# Substitutions in a minibinder against TsaE

The target is the tRNA threonylcarbamoyladenosine biosynthesis protein TsaE from a Chlamydiota bacterium.

Target sequence: MIMKSYELNSVEETLSFGQDLAKQLPEGSILCFEGDLASGKTTMIKGIVSGMMDYPQDQVNSPTFVYLNIYEGDRIVYHFDLYRLEDPDEFLAMGFDELLDEGGVTCCIEWPERMAPYLPKPYIKVKLEHLGENRRLVTVLECGHEKI

Starting minibinder sequence: MSPRERQIRRYLKILYRAARRAVKDDPELVEEIRRLFEENLDDPESFAEVVKALKEIFKERGVKNPRSEAVIEWAEDVLDNIKSR

All structures and binding outcomes here are computed predictions, not measurements.

## Y11M

Y11M, in helix 1 of the binder, ranks worse than the starting design, which serves as the baseline. Tyrosine hydrogen-bonds to target N69 and the backbone of L68 while resting against I70. Methionine lacks the hydroxyl and the ring and only grazes these residues, which probably explains the loss. Y11 stays.

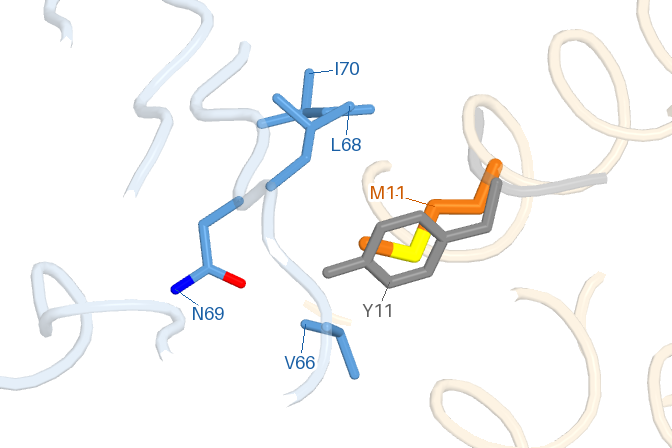
Y11M beside target V66, L68, N69 and I70, with the old side chain gray, the new one orange and target residues blue. Here and below, any dashes link polar atoms that lie close in one sampled model; the text counts only contacts that most of the models share.

## W74F

In binder helix 4, W74F is predicted to destabilize the complex severely. Tryptophan lies against target Y67, M94 and F96 and hydrogen-bonds to the backbone of V66. Phenylalanine touches V66, M94 and F96, but loses Y67 and has no ring NH to donate a bond. Helix 1 contacts also rearrange, so the cause may not be purely local. The baseline is unchanged.

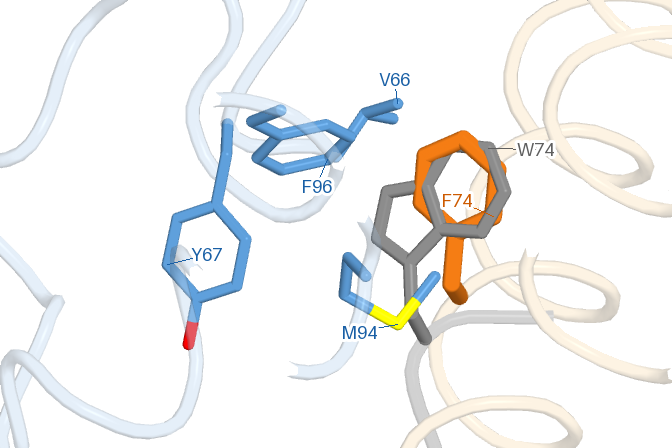
W74F with target V66, Y67, M94 and F96.

## D77M

The helix 4 substitution D77M is predicted to be advantageous. Aspartate forms a salt bridge with target R84, whereas methionine settles against target Y67. Nonpolar contact with this aromatic loop residue may be worth more than a charge pair that must compete with water. This variant becomes the baseline.

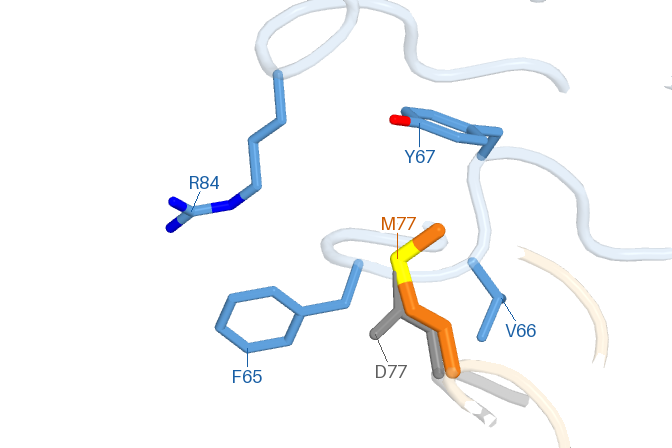
D77M near target F65, V66, Y67 and R84.

## R17W

R17W, in helix 1, scores far below the baseline. The arginine forms salt bridges with target E98 and E102 in the starting design, though in the current baseline it only skims them and L99. The tryptophan variant cannot be placed reliably on the target and is dropped. A bulky, uncharged ring may be a poor match for this acidic patch.

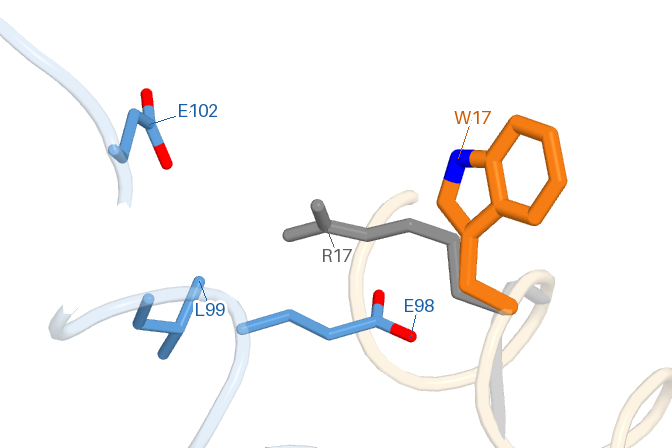
R17W laid onto the earlier design's pose, near target E98, L99 and E102.

## Q7A

Shortening a helix 1 side chain with Q7A is predicted to be very harmful. Glutamine fits against target strand residues N69 and I70 and hydrogen-bonds to the I70 backbone, which a methyl side chain cannot do. The variant has no dependable bound model, so the loss of this anchor is only a likely explanation. Q7 is retained.

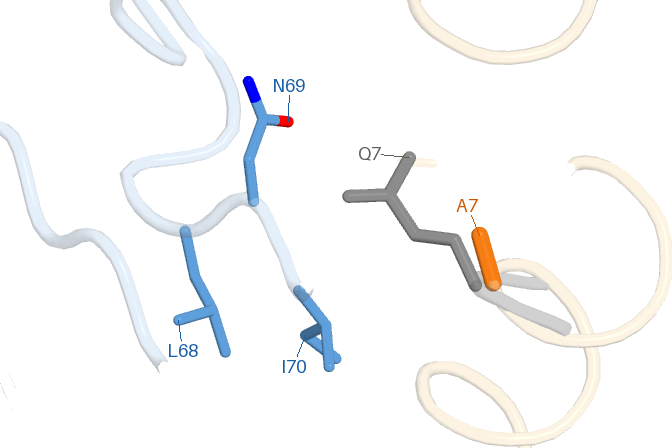
Q7A superimposed on the earlier design's pose, beside target L68, N69 and I70.

## Y11L

Y11L is predicted to destabilize the complex. Leucine preserves this helix 1 position's contact with target I70, but gives up the hydrogen bonds to L68 and N69. Together with Y11M, this suggests that hydrophobic bulk alone cannot replace tyrosine against the target strand. The baseline keeps Y11.

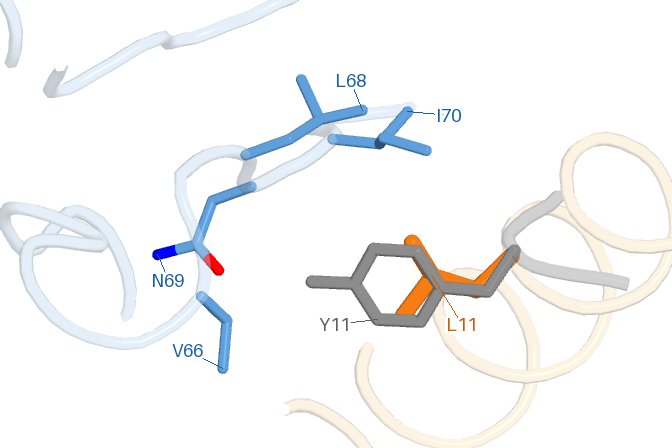
Y11L with target V66, L68, N69 and I70.

## P3R + K83R

The variant P3R + K83R ranks far worse and is set aside. In helix 1, R3 meets target Y55 and P56 as proline does, while position 83 in helix 4 has no lasting target contact before or after. Elsewhere, binder R6 and R9 lose their packing and salt bridge, respectively, with target E72, and binder Q7 loses target N69. A loosened helix 1 may be responsible, but neither substitution can be blamed individually.

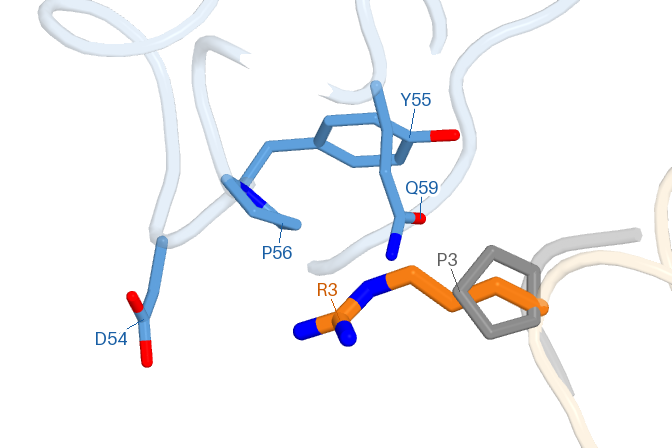
P3R beside target D54, Y55, P56 and Q59.

## V30A + W74L

Combined, V30A + W74L are predicted to be damaging. Position 30, in helix 2, has no steady partner on the target with either residue. L74 still meets target M94 and F96, but lacks tryptophan's contact with Y67 and hydrogen bond to V66. Among other shifts, binder Y11 loses its hydrogen bond to target N69. W74L is the more obvious suspect, although V30A could affect the binder's own fold. Neither is kept.

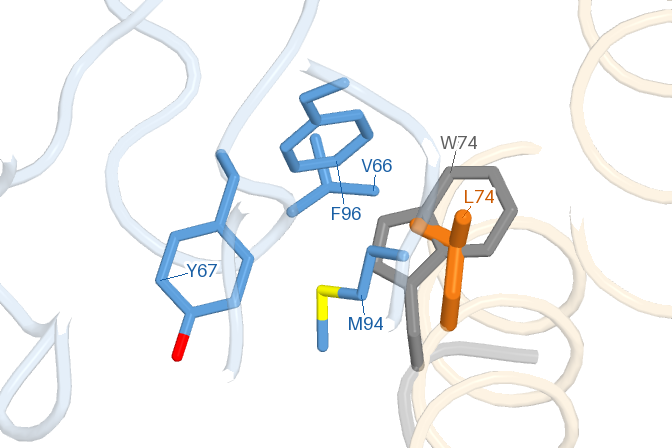
W74L among target V66, Y67, M94 and F96.

## Q7V + I14V

Q7V + I14V, both in helix 1, scores far below the baseline. V7 still touches target I70 but loses the backbone hydrogen bond and the contact with N69. V14 keeps target L99 but no longer reaches F96. Other contacts move too, with binder M77 trading target Y67 for F65. Shorter reach and valine's modest helix propensity could matter at either site, and the pair is discarded.

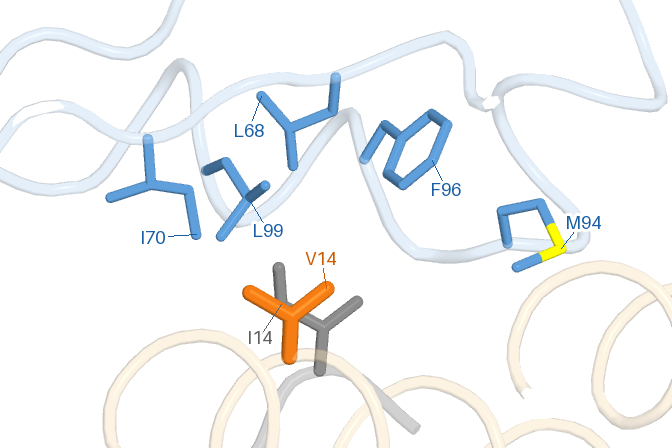
I14V with target L68, I70, M94, F96 and L99.

## W74F in the D77M background

Made in the baseline that carries M77, W74F is predicted to be tolerated, ranking about the same. Phenylalanine again loses target Y67 and the hydrogen bond to V66. Binder M77 adds contact with target V66, and binder R10 gains target Y78 and E102, while binder Q7 and R9 lose target N69 and E72, respectively.

The contrast with the earlier large penalty suggests that M77 compensates by covering the same loop: the cost of a substitution can depend on its neighbours. With no gain, W74 stays.

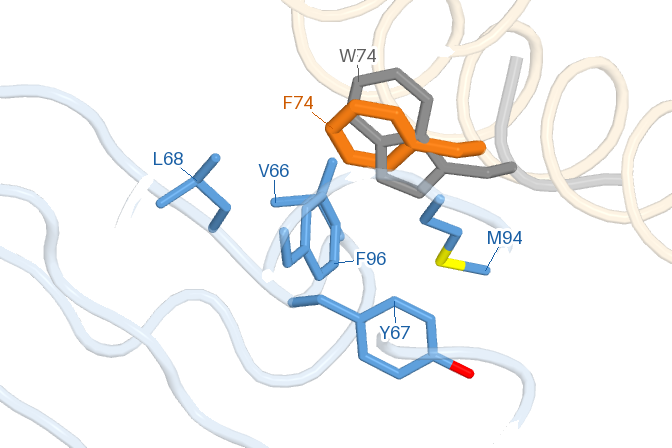
W74F beside target V66, Y67, L68, M94 and F96.

## R17F

R17F is predicted to be highly damaging. Arginine's light contacts from helix 1 to target E98, L99 and E102 do not explain so large an effect, and the variant yields no trustworthy bound arrangement. Both aromatic replacements remove a positive charge near acidic residues, so longer-range attraction may matter. R17 remains.

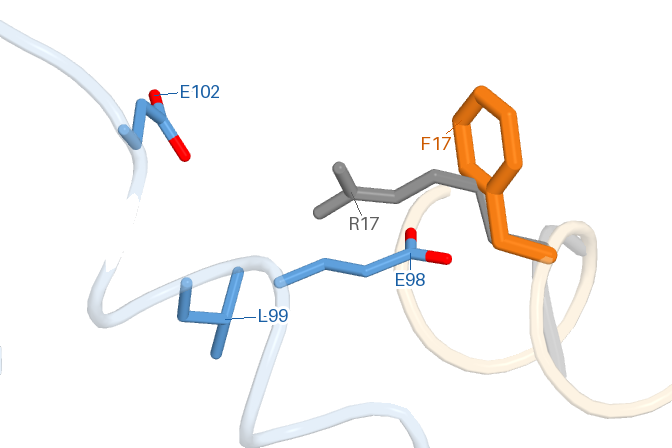
R17F laid onto the earlier design's pose, with target E98, L99 and E102.

## R6K + I14V

The helix 1 pair R6K + I14V ranks worse than the baseline. Arginine lies against target E72, which lysine only brushes, and valine again keeps target L99 while losing F96. Each substitution preserves chemical character but shortens the side chain, suggesting that reach matters at one or both positions. Neither is carried forward.

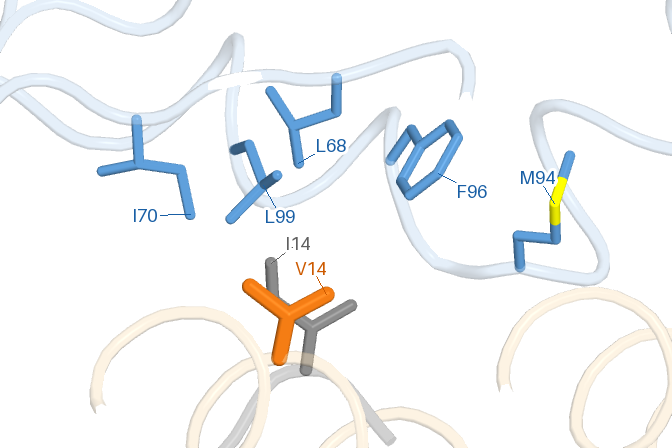
I14V near target L68, I70, M94, F96 and L99.

## R67D + I72A

In helix 4, R67D + I72A is predicted to stabilize the complex. Aspartate touches target A93 just as arginine does, and position 72 makes no persistent target contact in either form. The contacts therefore do not explain the gain, and neither substitution can be credited alone. Both enter the baseline.

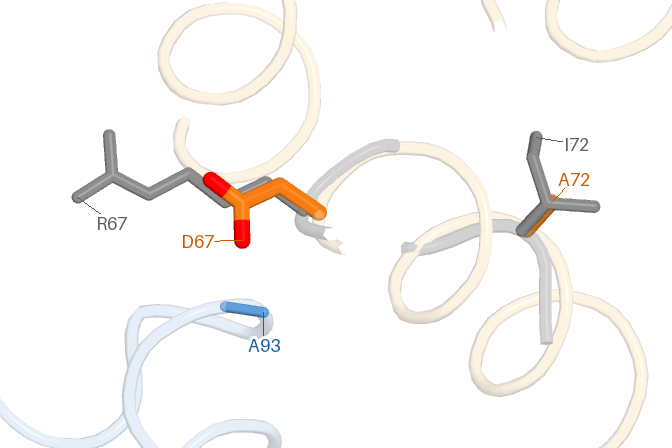
R67D + I72A with target A93.

## R6Y

R6Y, in helix 1, is predicted to be harmful. In this baseline, arginine rests on target E72 and hydrogen-bonds to its backbone. Tyrosine hardly reaches that residue, and binder R9 also loses its salt bridge to it. A long, flexible, positive side chain seems better suited to this glutamate than a rigid ring, and R6 is kept.

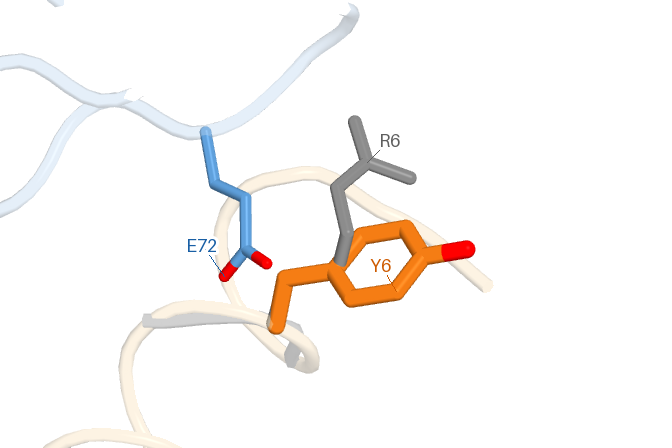
R6Y beside target E72.

## A70I

The helix 4 variant A70I scores above the baseline and replaces it. Alanine makes only glancing contact with E90 and A93 on a target helix, whereas isoleucine fits against both. The larger nonpolar side chain probably fills space that the methyl group leaves open.

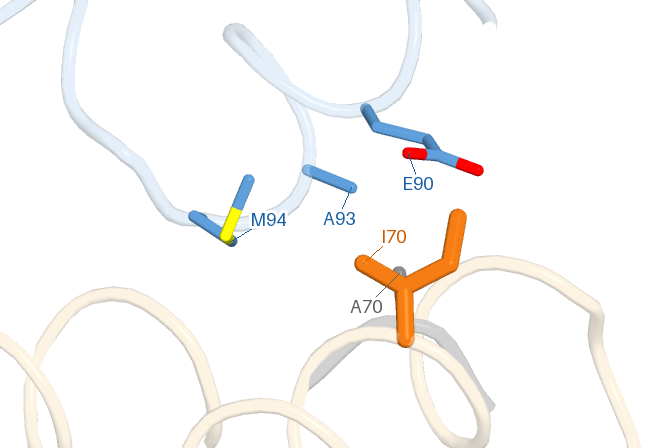
A70I with target E90, A93 and M94.

## P3R + K59A

P3R + K59A is predicted to be harmless, ranking about level with the baseline, and is not adopted. R3 maintains proline's contacts with target Y55 and P56, and position 59 in helix 3 has no stable target contact either way. Arginine thus appears acceptable at position 3 in this setting, and the earlier penalty may reflect K83R or the different background.

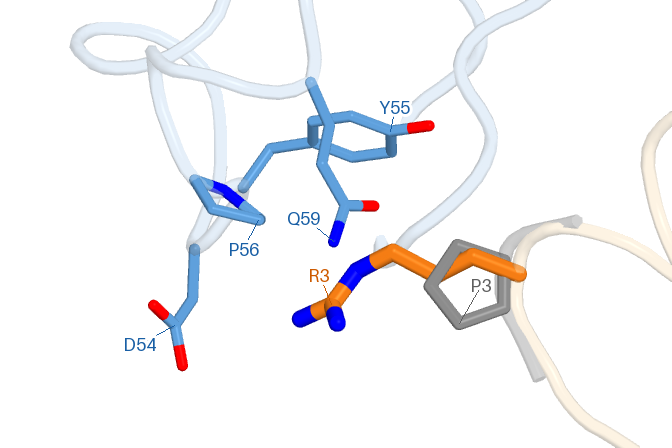
P3R near target D54, Y55, P56 and Q59.

## R67D + A70I + I72A + D77M

The best design overall carries R67D + A70I + I72A + D77M, all in helix 4. It ranks far better than the starting design, and its interface is predicted with confidence.

Final sequence: MSPRERQIRRYLKILYRAARRAVKDDPELVEEIRRLFEENLDDPESFAEVVKALKEIFKERGVKNPDSEIVAEWAEMVLDNIKSR

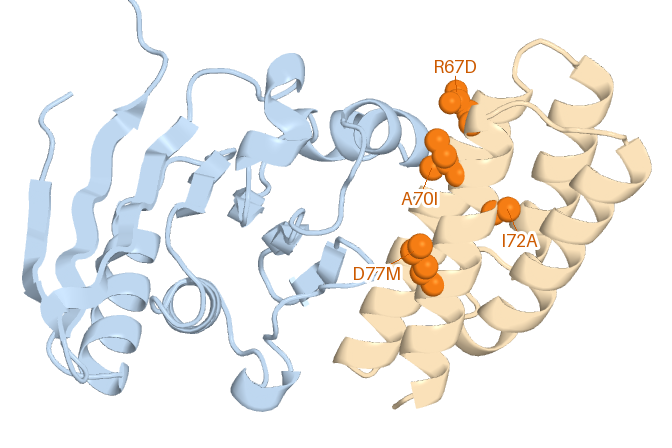
The final complex, with the target pale blue, the binder pale orange and the side chains that differ from the start as orange spheres.

## What TsaE wants from a binder

Along binder helix 1, the predictions favor Q7 and Y11, whose polar groups hydrogen-bond to the target strand at L68 to I70, and a hydrophobic I14 long enough to reach target F96 as well as L99. They also favor arginine facing acidic residues: binder R6, R9 and R10 around target E72, and binder R17 near target E98 and E102, despite its faint direct contact. Binder R21 pairs with target D97 and E98, although, like R9 and R10, it is untested by substitution.

Along helix 4, the predictions favor substantial nonpolar side chains. Binder W74 spans target V66, Y67, M94 and F96, with phenylalanine matching it only in the M77 background. Binder I70 covers target E90 and A93. Methionine is preferred to aspartate at binder position 77, although its contact with target Y67 is not evident in the final model. D67 and A72 are supported only as a pair.

The predictions argue against removing the hydrogen-bonding groups at binder positions 7 and 11, and against aromatic rings at 6 or 17. Valine at 14 and leucine at 74 also look unfavorable, though each appears only alongside another substitution.